Client: My target is the BRCT domain of DNA ligase from Nautilia profundicola: VQKTPFTGKTVVLTGTMSKPRSEIKKMLEDMGAKVSSSVSKKTDFVIYGEDAGSKYDKAKKLGVNLLSEDDMWKMLKEGK

The starting nanobody, numbered sequentially, is: QVQLVESGGGLVQAGGSLRLSCAASGSTSGIPNYGWYRQAPGKERELVAAIWGGKGMTYYADSVKGRFTISRDNAKNTVYLQMNSLKPEDTAVYYCAAEAATRRGKYWGQGTQVTVSS

Folding the sequences together gives this model.
């Protein structure tokens, strides 16, 4: 079974990214991630682009992992 | 505003171990993750391991899983890469990188050479 680092993970997207966030959301959902609109303690990653706002801050406050969009792409290449 | 200095590289025989250190200085609060990358001669730089400051989650490339361990000492602003069961194909310059929290881009160290002889 093909797995990616995001398969089975709950993620939240924030900030300006290299592609429309709806496109990145669909990509992540196609590999089995749950893309949520809000950050909670159950969130595995908050994936951030430029000018990330309150969701980034909430991730820091709740101790949720913060992952840059660039590192997301690198992890996806490795997970091929 | 962030400076990274790697150390701990060297020559080691196959099967041996090395521990790399990455000392971070400057405006280091708020850095969301650190990573170790490597670049062998004639190859692209590749991500080897990453560690997040939040819940302490780690990532490892398949080529190093079970052999390498990334860890972080927040009191010393230092990130480590414990490399066990080294193979000649692990020979590379190893770079530490820190993600800038509010902009795309990374701070990079100068690199430390790891050479694994057969």
């Amino acid at each position: 079974v093909q797995k990616t680092p995001f398969t089975g993970k709950t993620v939240v997207l924030t900030g300006t990214m290299s592609k429309p966030r709806s496109e990145i959301k669909k990509m992540l959902e196609d590999m089995g991630a749950k893309v949520s609109s809000s950050v909670s303690k159950k969130t595995d990653f908050v994936i951030y682009g430029e000018d990330a706002g309150s969701k980034y801050d909430k991730a820091k406050k709740l101790g949720v992992n913060l992952l840059s969009e660039d590192d997301m792409w690198k992890m996806l290449k490795e997970g091929k | 505003q962030v400076q990274l200095v790697e150390s701990g590289g060297g020559l080691v025989q196959a099967g041996g171990s090395l521990r790399l250190s990455c000392a971070a200085s400057g405006s280091t609060s708020g850095i969301p993750n650190y990573g170790w990358y490597r670049q062998a001669p004639g190859k692209e730089r590749e991500l080897v391991a990453a560690i997040w400051g939040g819940k302490g989650m780690t990532y490892y490339a398949d080529s190093v899983k079970g052999r390498f361990t990334i860890s972080r000492d927040n009191a010393k602003n230092t990130v480590y890469l414990q490399m066990n069961s080294l193979k000649p194909e692990d020979t590379a310059v190893y770079y530490c990188a820190a993600e800038a929290a509010t902009r795309r881009g990374k701070y990079w160290g100068q690199g430390t050479q790891v050479t694994v002889s057969s």

Consultant: The structures and binding effects I describe are all computed predictions, not measurements.

Client: Trial 1 changes the binder's G to S at position 56, M to S at position 57 and E to V at position 99. What happens?

Consultant: In CDR2, G56 grazes target N65 and M57 rests on target F45; in CDR3, E99 hydrogen-bonds to target S68, near acidic D71. Predicted binding is much weaker, with no reliable pose. Losing both a greasy contact and a hydrogen bond may explain it.

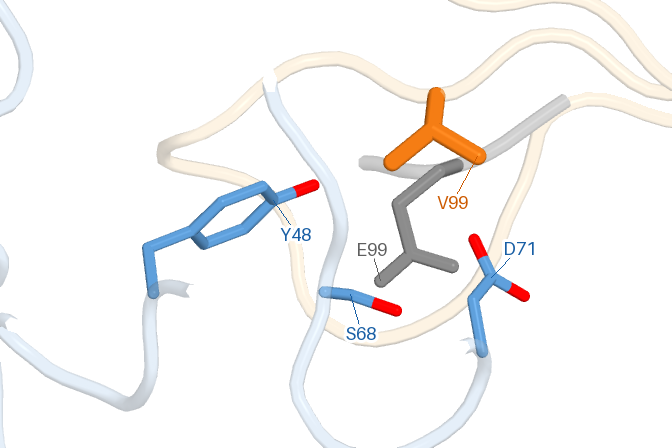
E to V at position 99 beside target Y48, S68 and D71, with the old side chain gray, the new one orange and target residues blue. The close-ups each come from a single predicted structure, whose polar contacts are dashed; a bond that most other predictions lack is treated as absent in the text.

Client: Trial 2 has W to Q at position 52, K to Q at position 55 and T to H at position 102.

Consultant: W52 lies against target F45, N65, L67 and M75 and bonds to the L66 backbone. K55 hydrogen-bonds with target K41, G63 and N65, while T102 has no lasting partner. The variant is far inferior by the score, and its placement is uncertain. Glutamine probably cannot cover that largely hydrophobic patch as tryptophan does.

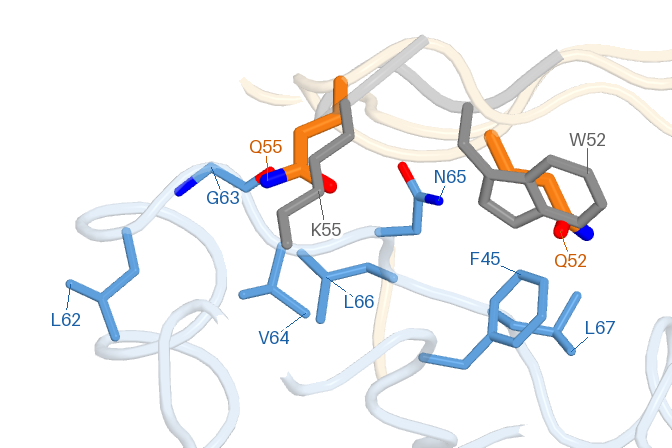
W to Q at position 52 and K to Q at position 55, overlaid on the earlier pose near target F45, N65 and L67.

Client: What about trial 3: G to H at position 54, K to I at position 55 and R to H at position 104?

Consultant: G54 brushes target G63 and N65, K55 bonds to the target K41 backbone, and R104 forms a salt bridge with target E69. Predicted binding is much weaker, and no dependable pose emerges. Removing two long, positive side chains may cost their polar contacts.

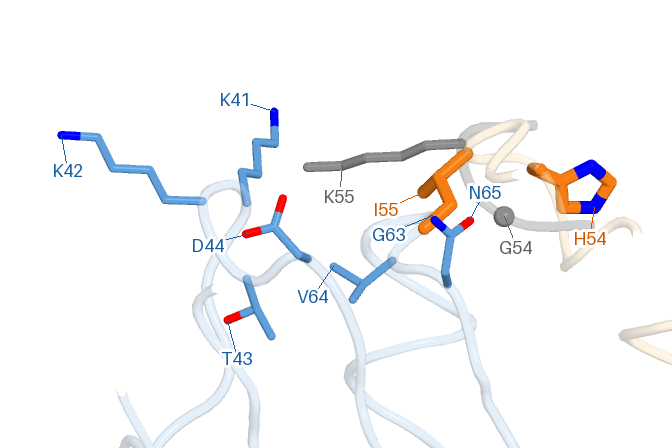
K to I at position 55 and G to H at position 54, overlaid on the earlier pose near target K41, G63 and N65.

Client: Trial 4 makes P to L at position 32 and Y to I at position 59.

Consultant: P32, in CDR1, sits against target Y48 and L66, and Y59 against target P5 and M75. This pair is inferior by the score, without a trustworthy pose. Isoleucine may lack the ring's reach, though either substitution could be responsible.

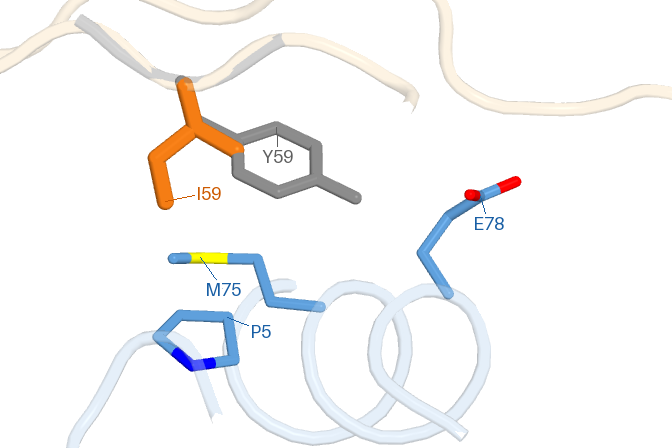
Y to I at position 59, overlaid on the earlier pose near target P5 and M75.

Client: And trial 5, with A to P at position 101 and T to S at position 102?

Consultant: A101 only skims target Y48 and Y56, and T102 holds nothing steadily. Predicted binding is essentially unchanged, so the starting design remains the baseline. The P101 backbone bonds to target Y56, and binder N33 to the target L66 backbone, but binder D62 nears the like-charged target E78. These effects may cancel.

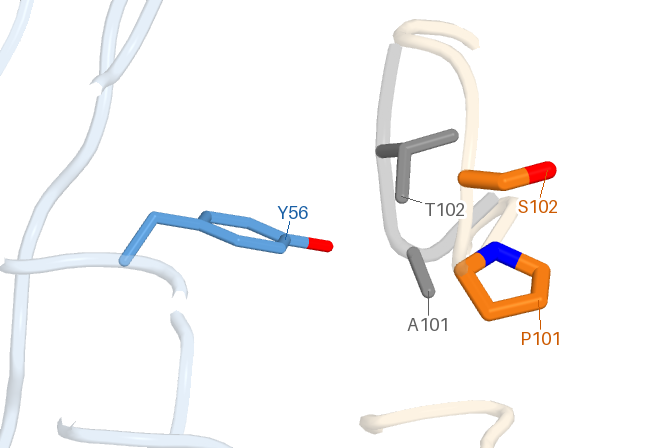
A to P at position 101 and T to S at position 102 near target Y56, with the old binder overlaid on the new pose.

Client: Trial 6 combines G to T at position 54, Y to F at position 59 and G to R at position 105.

Consultant: Only Y59 has substantial contacts, with target P5 and M75. Predicted binding comes out weaker, and the pose is unresolved. Replacing two glycines could strain the loops, or the tyrosine hydroxyl could matter.

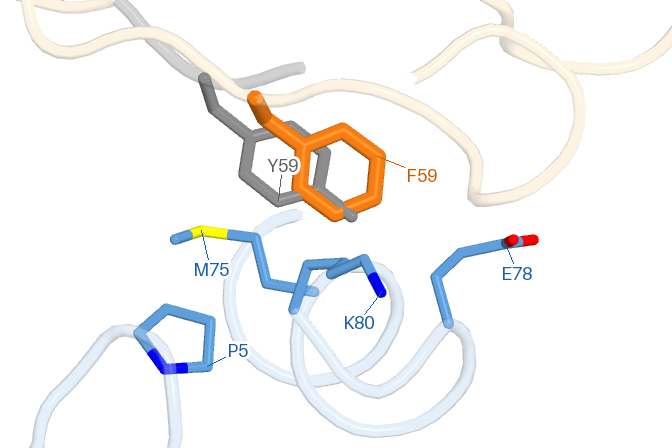
Y to F at position 59 beside target P5, M75 and E78.

Client: Trial 7 pairs P to L at position 32 with G to M at position 53.

Consultant: P32 leans on target Y48 and L66; G53 has no regular contact. The design is superior by the score and becomes the baseline. The pose shifts: L32 meets target K60, the A101 backbone bonds to that lysine, and M57 reaches target K9. Binder E99 also escapes target D71, plausibly easing repulsion. M53 finds no steady partner, so any effect is probably indirect.

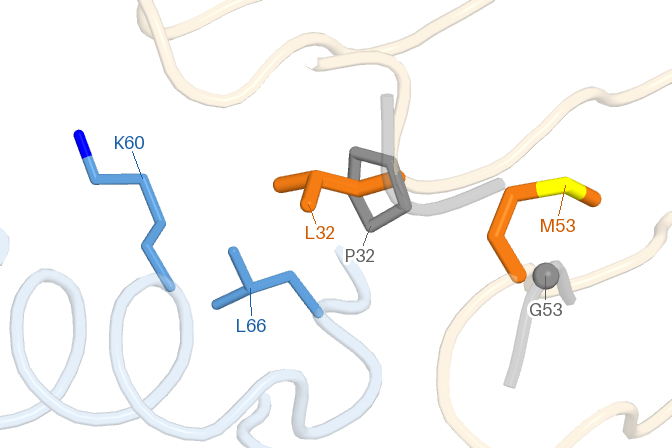
P to L at position 32 and G to M at position 53 near target K60 and L66, with the old binder overlaid on the new pose.

Client: In trial 8, it is G to D at position 54, Y to F at position 59 and R to Q at position 104.

Consultant: G54 still grazes target G63 and N65, and Y59 covers target P5 and M75. R104 now lies on target Y56 and bonds to the A52 backbone. Against the new baseline, predicted binding is much weaker. F59 adds contacts with target E78 and G79, but D54 hardly engages, Q104 disengages, and A101 loses its bond to target K60. Those losses likely outweigh the gains.

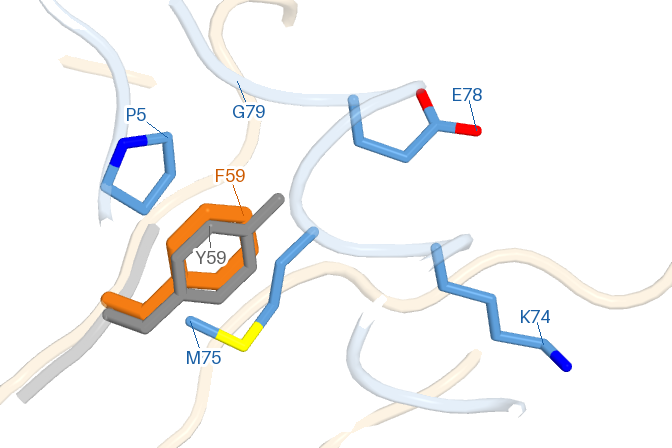
Y to F at position 59 among target P5, M75, E78 and G79.

Client: How does trial 9 fare, with G to M at position 54, A to P at position 101 and K to R at position 106?

Consultant: G54 makes its glancing contacts, A101 bonds to target K60, and K106 pairs with target D71. By the score, it is inferior. Yet M54 touches target G63 and bonds to N65, P101 keeps its bond, and R106 retains the salt bridge while adding a bond to target S68. L32 trades target K60 for L66, but the contacts offer no clear explanation.

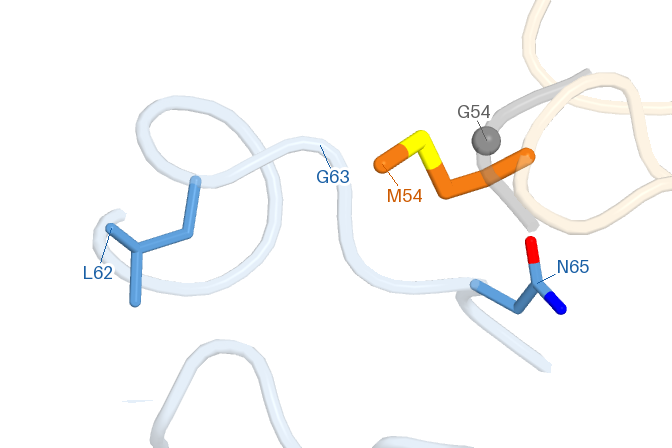
G to M at position 54 beside target G63 and N65.

Client: Trial 10 brings M to K at position 57, Y to K at position 59 and R to V at position 103.

Consultant: M57 touches target K9 and F45, Y59 touches target P5 and M75, and R103 just reaches target Y56. Predicted binding is far weaker, with no credible pose. Lysines probably suit these mostly nonpolar contacts poorly, and target K9 could repel K57.

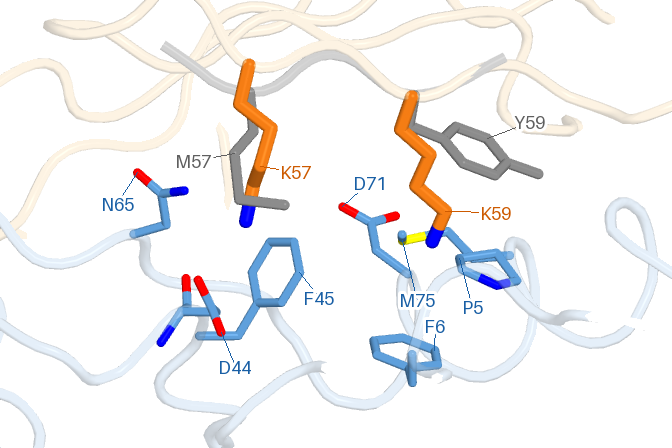
Y to K at position 59 and M to K at position 57, overlaid on the earlier pose near target P5, F45 and M75.

Client: Trial 11 uses L to N at position 32, G to K at position 54 and M to I at position 57.

Consultant: L32 rests on target K60, G54 skims target G63 and N65, and M57 spans target K9 and F45. Predicted binding is stronger, and all three substitutions enter the baseline. N32 hydrogen-bonds to the target backbone at V64 and L66, the K54 backbone bonds to target N65, and I57 sits on target D44 and F45. An amide suits exposed backbone, which may help, though no substitution is isolated.

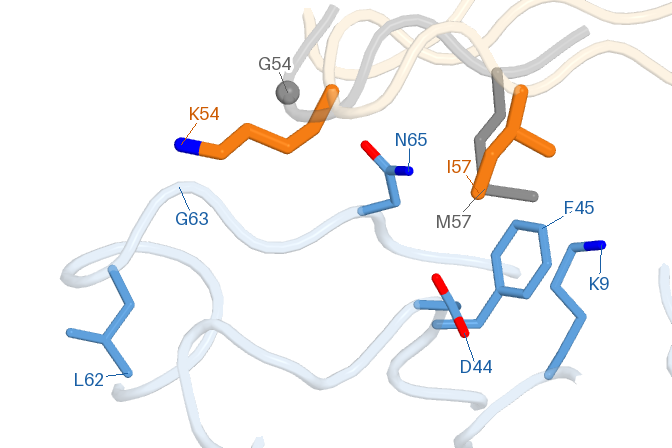
M to I at position 57 and G to K at position 54 near target D44, F45 and N65.

Client: For trial 12, take N to S at position 32, R to G at position 104 and K to R at position 106.

Consultant: N32 holds those two backbone groups, R104 contacts target A52 and Y56, and K106 pairs with target D71. The result is far inferior by the score. R106 preserves the salt bridge, but S32 keeps only target L66 and G104 has no stable contact. The shortened side chains are the likelier cause.

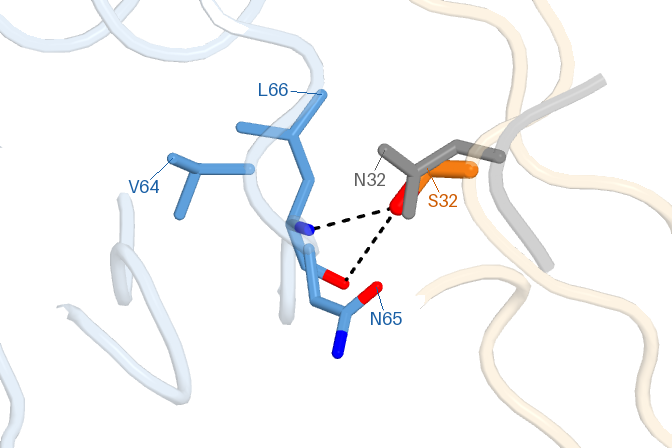
N to S at position 32 beside target V64, N65 and L66.

Client: Trial 13 tries K to G at position 54, K to G at position 55 and E to Q at position 99.

Consultant: K54 bonds through its backbone to target N65. K55 now bonds to the target K42 backbone and pairs with D44, while E99 bonds to target Y48. Predicted binding is much weaker, leaving the pose in doubt. Adjacent glycines remove a salt bridge and may loosen CDR2.

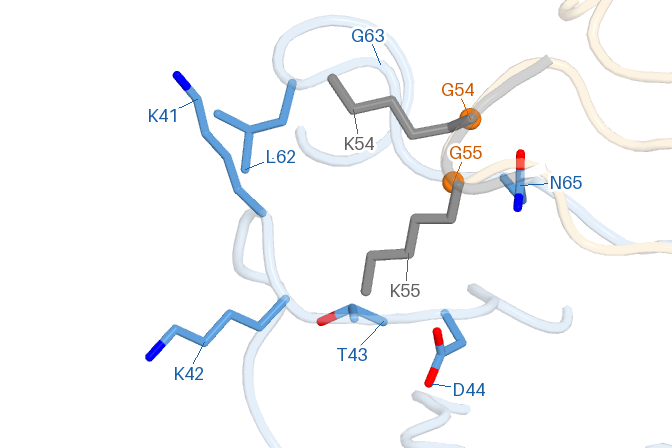
K to G at positions 54 and 55 near target K42, D44 and N65.

Client: Trial 14 has E to Q at position 99, T to D at position 102 and R to P at position 104.

Consultant: E99 contacts target Y48, T102 is unengaged, and R104 contacts target A52 and Y56. This variant is superior by the score and takes over as the baseline. Q99 bonds to both target tyrosines, Y48 and Y56, and P104 nestles against them; D102 only brushes target K60. The binder backbone at A101, R103 and G105 gains bonds to those tyrosines. Proline may hold CDR3 in a fitting shape. Q99 is evidently tolerated here, which points toward the glycines in trial 13.

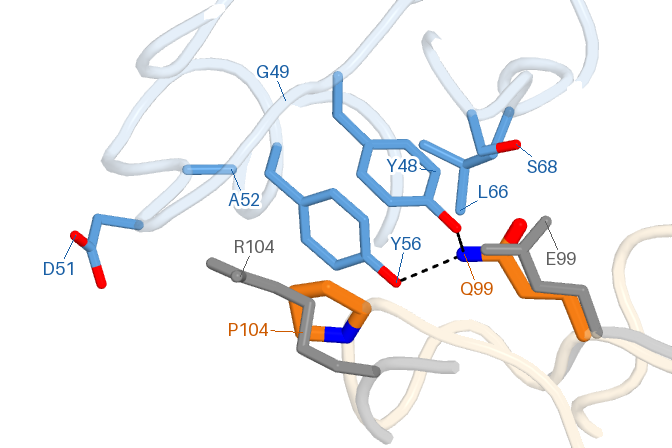
R to P at position 104 and E to Q at position 99 beside target Y48, Y56 and L66.

Client: What of trial 15, W to F at position 52 and A to V at position 101?

Consultant: W52 covers target F45, N65, L67 and M75 and bonds to the L66 backbone; A101 bonds to target Y56 and touches K60. Here predicted binding is weaker. F52 loses target M75 and, lacking tryptophan's ring NH, the hydrogen bond. V101 loses its bond too, so both may contribute.

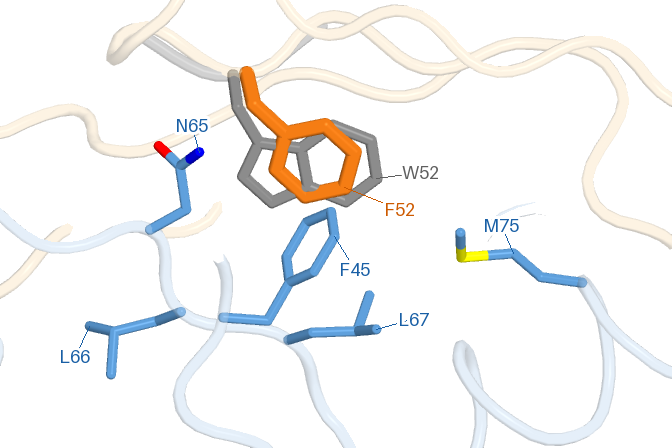
W to F at position 52 among target F45, L66, L67 and M75.

Client: Trial 16 makes M to G at position 53 and K to G at position 54.

Consultant: M53 grazes target N65, while K54 lies against target G63 and N65. The pair is far inferior by the score. G54 keeps the backbone bond to target N65 but loses the packing. In CDR3, Q99 leaves target L66 and A101 loses its bond to target Y56, suggesting that a floppier CDR2 unsettles the wider interface.

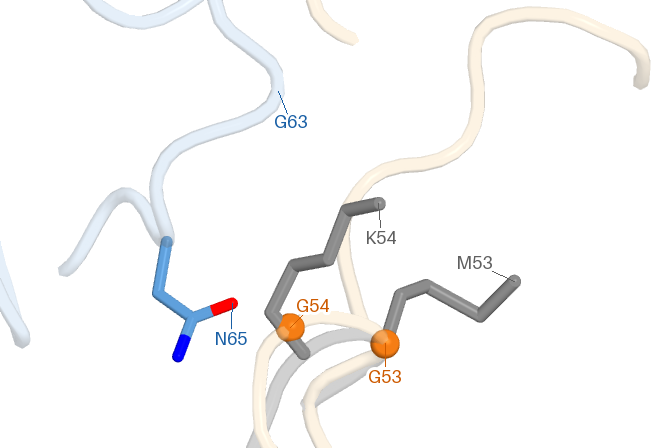
K to G at position 54 and M to G at position 53 beside target G63 and N65.

Client: Which design comes out best?

Consultant: The one from trial 14, with much stronger predicted binding than the start and a confidently modelled interface: QVQLVESGGGLVQAGGSLRLSCAASGSTSGINNYGWYRQAPGKERELVAAIWMKKGITYYADSVKGRFTISRDNAKNTVYLQMNSLKPEDTAVYYCAAQAADRPGKYWGQGTQVTVSS

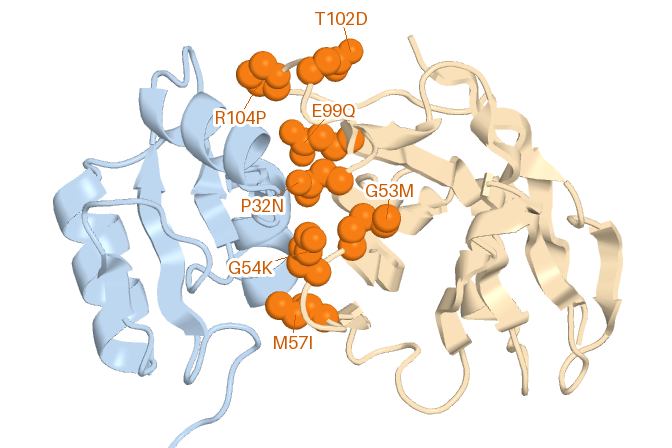
The final complex, with the target pale blue, the binder pale orange and side chains that differ from the start as orange spheres.

Client: So what does this target want from a binder?

Consultant: The predictions favor tryptophan at binder position 52 over target F45, L67 and M75, supported by nonpolar I57 and aromatic Y59. They favor hydrogen bonds to the target backbone at V64 and L66, supplied by N32, N33 and W52. Target Y48 and Y56 suit the amide of Q99, the ring of P104 and the CDR3 backbone. Lysines at binder positions 55 and 106 pair with target D44 and D71, and binder Y37 and L47 add framework contacts.

They disfavor shrinking W52, lysines at binder positions 57 and 59, returning to glycines at 53 and 54, and losing contact at 104. Since the substitutions come in groups, each single-position preference remains an inference.